# Designing a minibinder for nitrogen regulatory protein P-II

The target is nitrogen regulatory protein P-II from Bacillota.

Target sequence: MKEVWAVIRMNKVTQTKKALIEKGFNGLTAMKVMGRGHSLRDLDKIPDVEDKHEEREMLLESMLKGGRLIPKRLLLLVVPDEDVQKAVQTIIEVNKEGHSGDGKIFVLPVADAARVRTGDRGEEAI

Starting binder: HDDDGRLAYLAEYEFPMRLNTDARILAAADIAIGWTYPDAKSIDVRIVEVRGNVTTARALVTRPDGPDVRVTVFIVDRGESAVLFLFRRRPNQ

Predicted complex (target, then binder):
Amino acid sequence: MKEVWAVIRMNKVTQTKKALIEKGFNGLTAMKVMGRGHSLRDLDKIPDVEDKHEEREMLLESMLKGGRLIPKRLLLLVVPDEDVQKAVQTIIEVNKEGHSGDGKIFVLPVADAARVRTGDRGEEAI
Amino acid sequence: HDDDGRLAYLAEYEFPMRLNTDARILAAADIAIGWTYPDAKSIDVRIVEVRGNVTTARALVTRPDGPDVRVTVFIVDRGESAVLFLFRRRPNQ
Repeated sequence: MKEVWAVIRMNKVTQTKKALIEKGFNGLTAMKVMGRGHSLRDLDKIPDVEDKHEEREMLLESMLKGGRLIPKRLLLLVVPDEDVQKAVQTIIEVNKEGHSGDGKIFVLPVADAARVRTGDRGEEAI
Repeated sequence: HDDDGRLAYLAEYEFPMRLNTDARILAAADIAIGWTYPDAKSIDVRIVEVRGNVTTARALVTRPDGPDVRVTVFIVDRGESAVLFLFRRRPNQ
């Protein structure tokens, strides 16, 4: 089993999900990643502060206090190893010949809950 | 870590999942940087430190029409989710 993570253009999400379902990939999750930050035109204007290890925890805790969040979409599916290429090619074909902003695809190993034991138990844990 | 450097806040992203492997952390950081720099030509991420529930990653980001950017990502494990804080890193003056 592998995890396939796909970052794709927002206007291609529905088409990509549909194509994957038509190819028999039913374990599809569209995750909402909540983001926040400066606009692109302002990125170079942001003042620097010194990174001090002893103050880092306090800085990060203050940044958790909120503000406006913007959703981003991440497609996640778990597939058998033999189906990875088919899933990846389906995503590429739907998103090929798009305008700028073609997505990224990551293929990650699935963590095996029985990994500390013999390998013949890994499939049972999934 | 090589030096303290100077940080400028860029963005943060909350993933509604655990980032409990290096593979997940590296993918999440790459994705988050790509959302922050959508014109990035390349993103090269490495994990540099794990301290408590915070993983530190650093990346070199190349852009077609601008200078390279060094990004530091703090990945904060929150159990059922993770928050990535992205900073532009510059050396001390």

All structures here are predicted, and the outcomes are computed from them rather than measured.

## The binder's sheet and helix

What does F85I/R90Y, in the binder's fifth strand, do to the starting design?

Result: The pair is predicted to be harmless, but brings no gain. F85 lies against target L60, M63 and L64, whereas the smaller I85 reaches only L60. Y90 gives up a salt bridge to target D48, and the pose shifts. The starting design remains the parent sequence, on which variants are built and against which they are judged.

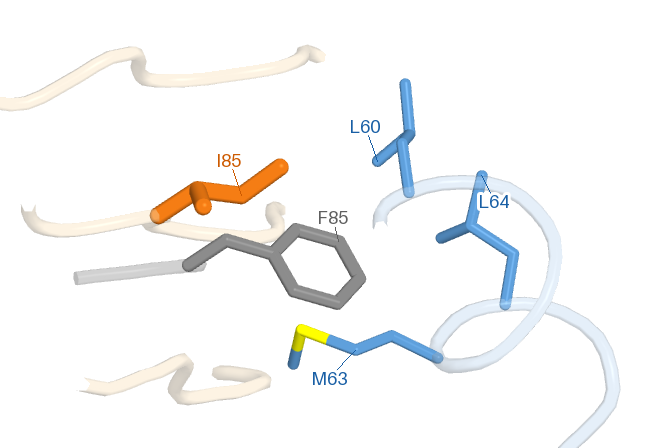
F85I beside target L60, M63 and L64, with the old side chain gray, the new one orange and target residues blue. Here and below, any dashes link polar atoms that lie close in one sampled model; the text counts only contacts that most of the models share.

How does Y13W/A27Q/A28P/R90V fare?

Result: The predicted effect is strongly negative. In the parent sequence, Y13 meets target V33, G35 and K72, and A27 nestles against target W5, F106 and L108. The variant cannot be placed reliably, so its contacts are unknown. Proline may disrupt the helix, or larger side chains may crowd the interface.

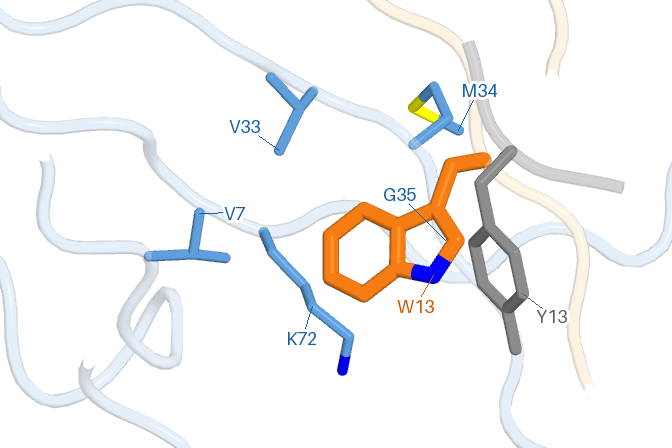
Y13W with target V7, V33, M34, G35 and K72.

What happens with Y9L in the first strand?

Result: This mutation is predicted to be helpful. Leucine loses tyrosine's hydrogen bond to the backbone of target R36 but still contacts target H38 and M63. Elsewhere, binder N53 gains a hydrogen bond to target E57. A compact nonpolar side chain may fit this site more easily. Y9L joins the parent sequence.

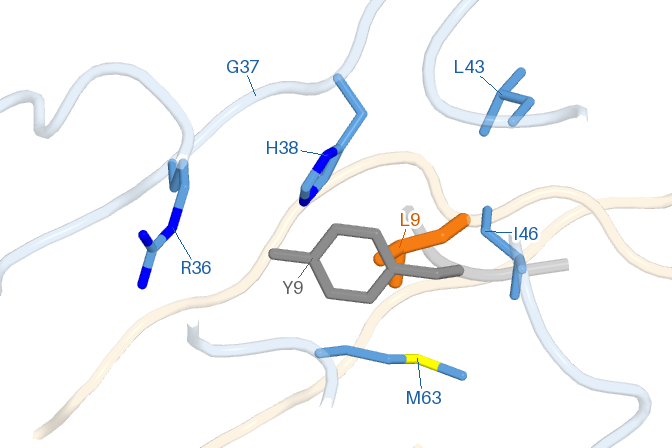
Y9L among target R36, H38, L43, I46 and M63.

Does R58L in the third strand matter?

Result: The predicted effect is neutral. R58 only grazes target E50, and leucine makes no lasting contact, which suggests a peripheral position. The parent sequence stays.

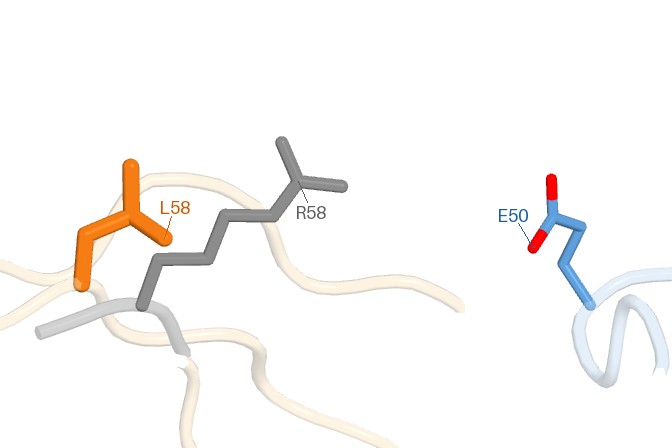
R58L near target E50.

What about the loop mutations D3E/R78K?

Result: They are predicted to be harmless, and are not kept. Binder position 3 no longer sits near the like charge of target E50, while K78 loses the salt bridge to target E61 and only brushes target L64. These changes may cancel, or both may be minor.

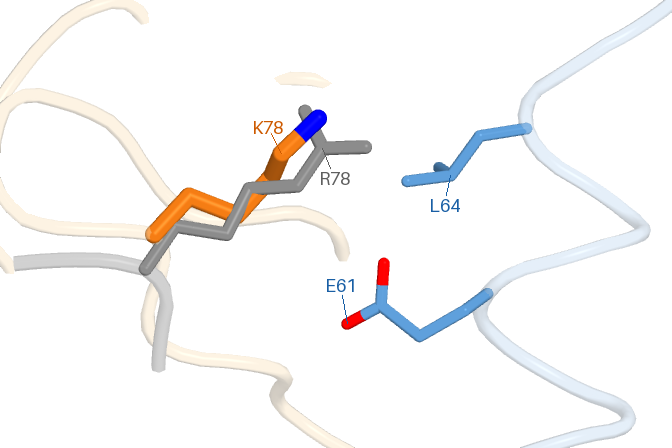
R78K with target E61 and L64.

## The face of the target's sheet

How does the binder's helix respond to A27V/D30S?

Result: The variant is predicted to be harmful. V27 keeps alanine's partners, target W5, F106 and L108. S30 still touches target F106 but cannot form aspartate's salt bridge with target K104. The lost charge pair is a plausible cause, although valine's bulk may contribute.

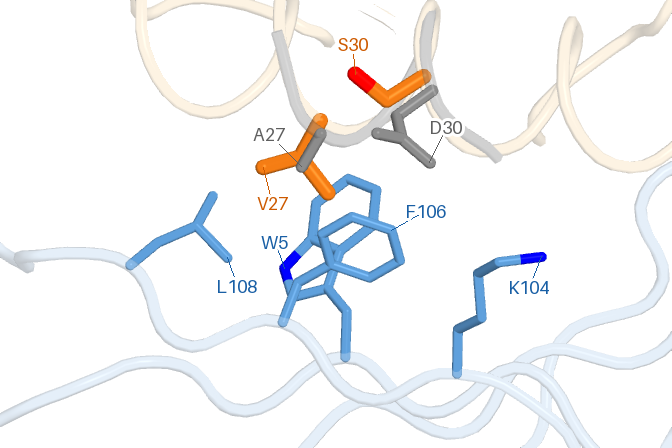
A27V/D30S facing target W5, K104, F106 and L108.

And if the helix carries R24Y/D30S?

Result: Here the predicted effect is strongly negative. Y24 stays against target W5 but loses the salt bridge to target E3, while S30 loses the one to target K104 and most of its contact with target F106. The helix seems to need polar partners for the charges bordering this hydrophobic patch.

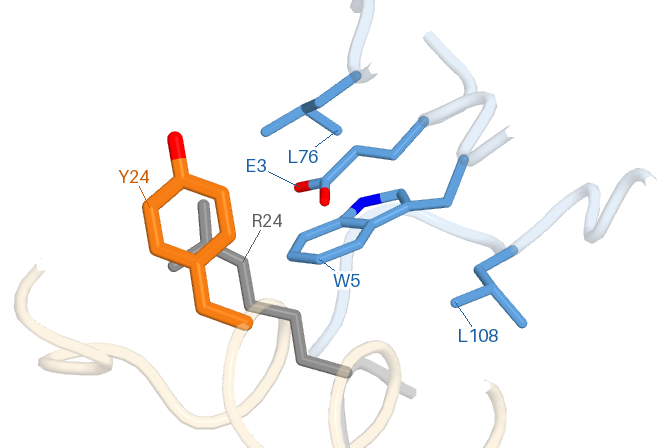
R24Y with target E3, W5, L76 and L108.

What follows from A11S/M17R, in the first strand and the loop after it?

Result: This pair is predicted to be harmful. Serine, like alanine, only skims target R36, G37 and H38. M17 rests on target W5, M31 and L76, but arginine retains only M31. Placing a charge on this nonpolar surface is probably costly.

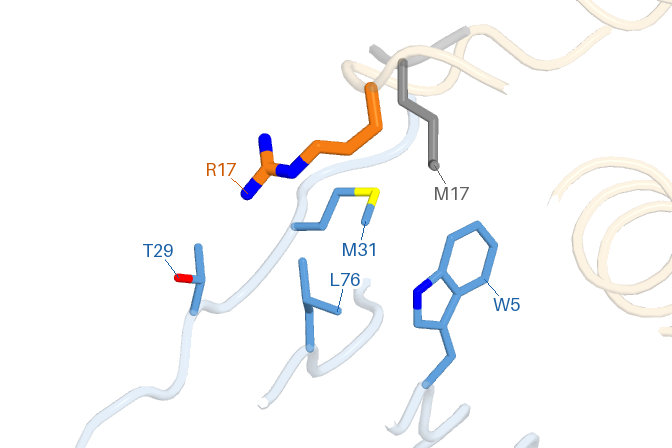
M17R beside target W5, T29, M31 and L76.

## The target's long loop and its surroundings

What is the effect of E12L/T56E, in the first and third strands?

Result: The predicted effect is positive. L12 keeps the backbone hydrogen bond with target R36, and trades glutamate's salt bridge to R36 and hydrogen bond to target H38 for packing against target M63. Binder position 56 has little contact before or after. The pose shifts, adding hydrogen bonds from binder G5 and R6 to the backbone of target D51 and D48. Nonpolar packing and better pairing with this loop may explain the gain, though neither mutation is tested alone. Both are carried forward.

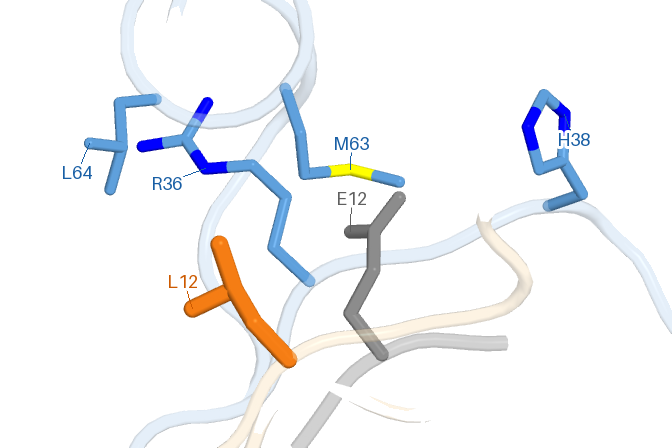
E12L with target R36, H38, M63 and L64.

What does R88G/R90E do in the fifth strand?

Result: It is predicted to be very harmful. Both arginines form salt bridges with target D48, and R88 also hydrogen-bonds to the backbone of target L43 and I46. Neither replacement holds a contact, and the pose shifts. Since R90Y was tolerated earlier, losing R88 is the likelier cause, although glutamate's negative charge may add to it.

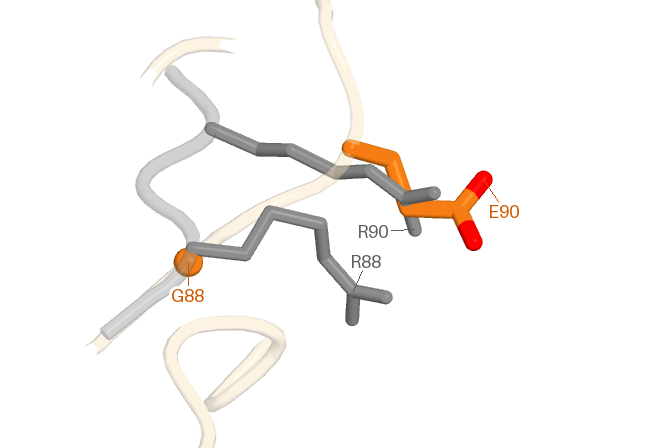
R88G/R90E, with the old binder laid onto the new pose and no target residue near enough to draw.

How does R6F/D22M/D30W/F74E compare with the parent sequence?

Result: The predicted effect is negative. F6 loses arginine's hydrogen bond to the backbone of target D48, and W30 touches target K104 without the former salt bridge. E74 turns packing against target R56 into a salt bridge, but sits near the like charge of target D51. Binder position 22 stays out of contact. The pose shifts, and no single mutation can be blamed.

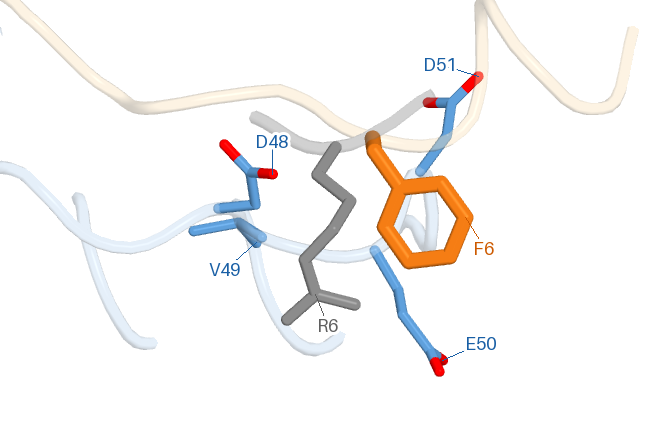
R6F along target D48, V49, E50 and D51.

What comes of L7F/W35L, in the first strand and the helix?

Result: A strongly negative effect is predicted. F7 preserves leucine's contacts with target V49, D51 and R56. W35 spans target V7, V33 and K72, whereas L35 reaches only K72. Losing the broad ring's hydrophobic coverage is the more likely explanation.

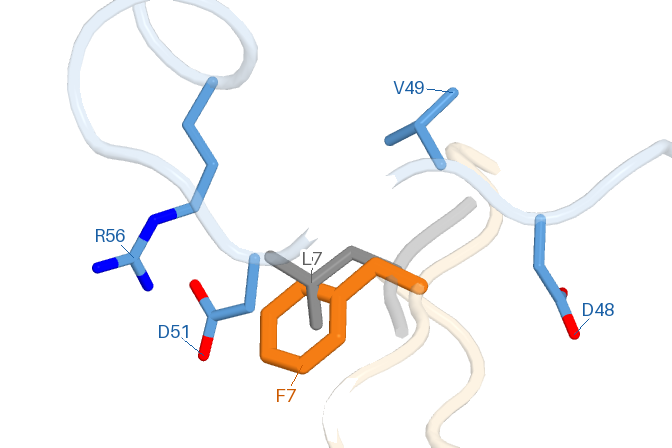
L7F with target D48, V49, D51 and R56.

What does A8I change in the first strand?

Result: This mutation is predicted to be harmful. Alanine sits against target I46, while isoleucine only brushes target L43. The pose shifts, and binder G5 and R6 lose their hydrogen bonds to the target loop, suggesting too little room for a branched side chain.

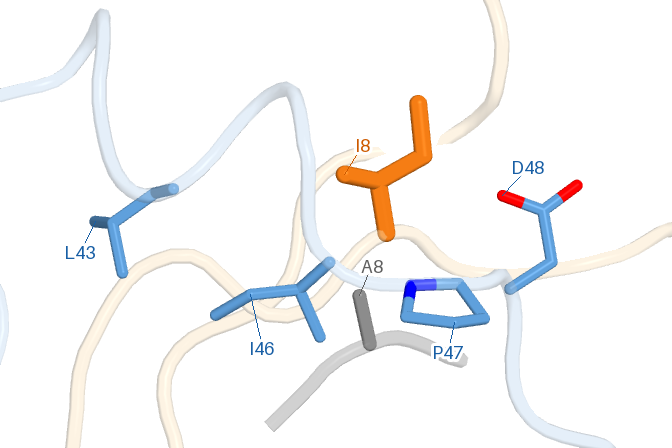
A8I near target L43, I46, P47 and D48.

How does L12E/F87L, which restores the original glutamate, turn out?

Result: Its predicted effect is negative. E12 regains its polar bonds to target R36 and H38 but leaves target M63, and L87 loses a faint contact with target L59. The pose shifts, again breaking the hydrogen bonds of binder G5 and R6. This fits a preference for leucine at position 12, though F87L may share responsibility.

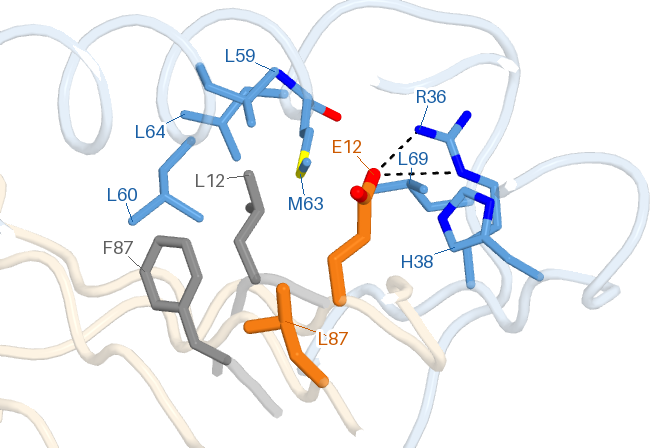
L12E/F87L with target R36, H38, L59, M63 and L64.

## Across the target's sheet, helix and loop

What happens with M17L/R24Q/F85H/F87Y?

Result: Together these mutations are predicted to be helpful. Q24 replaces the salt bridge to target E3 with a hydrogen bond and stays against target W5. L17 keeps only target M31, while binder L19 gains contact with target W5. H85 still meets target L60, and Y87 lies against target R56, where phenylalanine only grazed target L59. The contacts single out no mutation, and all four enter the parent sequence.

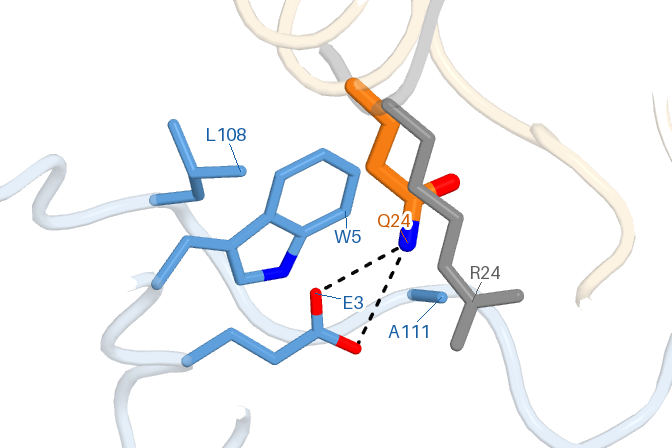
R24Q with target E3, W5, L108 and A111.

Where does P16M/A23I/Q24L/R89N lead?

Result: The variant is predicted to be very harmful. In the parent sequence, P16 fits against target M31, K32 and V33, Q24 bonds to target E3, R89 pairs with target D51, and A23 skims target L108 and P109. No trustworthy pose emerges, so the loss of proline's rigidity or of those polar bonds is only a possible explanation.

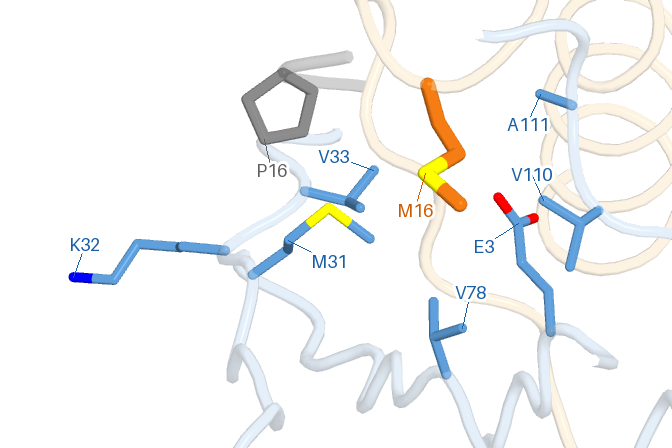
P16M, with the variant laid onto the earlier design's pose, near target M31, K32 and V33.

What does R88F do on its own?

Result: The predicted effect is strongly negative. R88 hydrogen-bonds to the backbone of target L43, D44 and I46 and pairs with target D48. Phenylalanine can do neither and finds no stable contact. Binder G5 and R6 also lose their hydrogen bonds, suggesting that arginine holds the target loop in place.

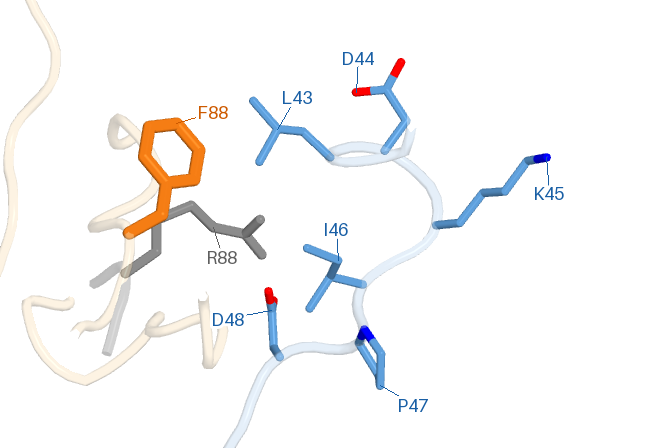
R88F beside target L43, D44, I46 and D48.

## What this target wants from a binder

The best design carries Y9L/E12L/M17L/R24Q/T56E/F85H/F87Y, and its predicted interface is far better than the starting one.

Final sequence: HDDDGRLALLALYEFPLRLNTDAQILAAADIAIGWTYPDAKSIDVRIVEVRGNVTEARALVTRPDGPDVRVTVFIVDRGESAVLHLYRRRPNQ

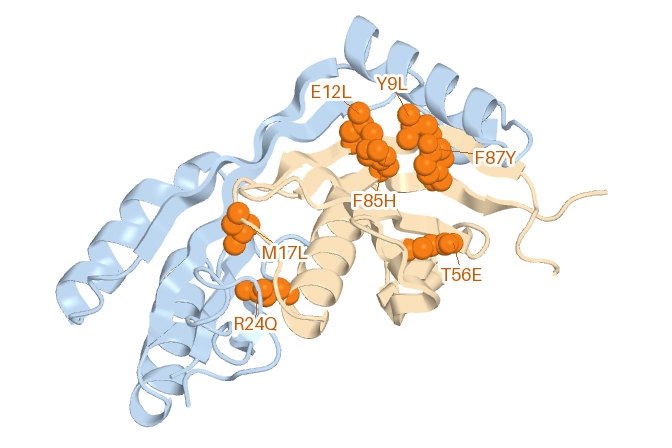
The final complex, with the target pale blue, the binder pale orange and side chains that differ from the start as orange spheres.

The predictions favor a binder whose first strand and preceding loop form backbone hydrogen bonds with target M34, R36, H38, V49 and D51. Along that strand, they favor a small alanine at 8 and leucines at 9 and 12, near target M63. Binder R88 is the clearest side-chain requirement, gripping the target loop through both charge and hydrogen bonds.

On the target's sheet, the favored design covers V7 and V33 with binder W35, and the W5/F106 patch with binder A27 and I31. Binder D30 pairs with target K104, position 24 offers target E3 a hydrogen-bond donor, and positions 16 and 17 stay nonpolar. These preferences are less certain, since they rest on contacts and combined mutations.

The predictions argue against bulk at binder position 8 and against removing R88. More tentatively, they disfavor a charge at 17, proline within the helix, a smaller residue at 35, and leaving target E3 or K104 without a polar partner.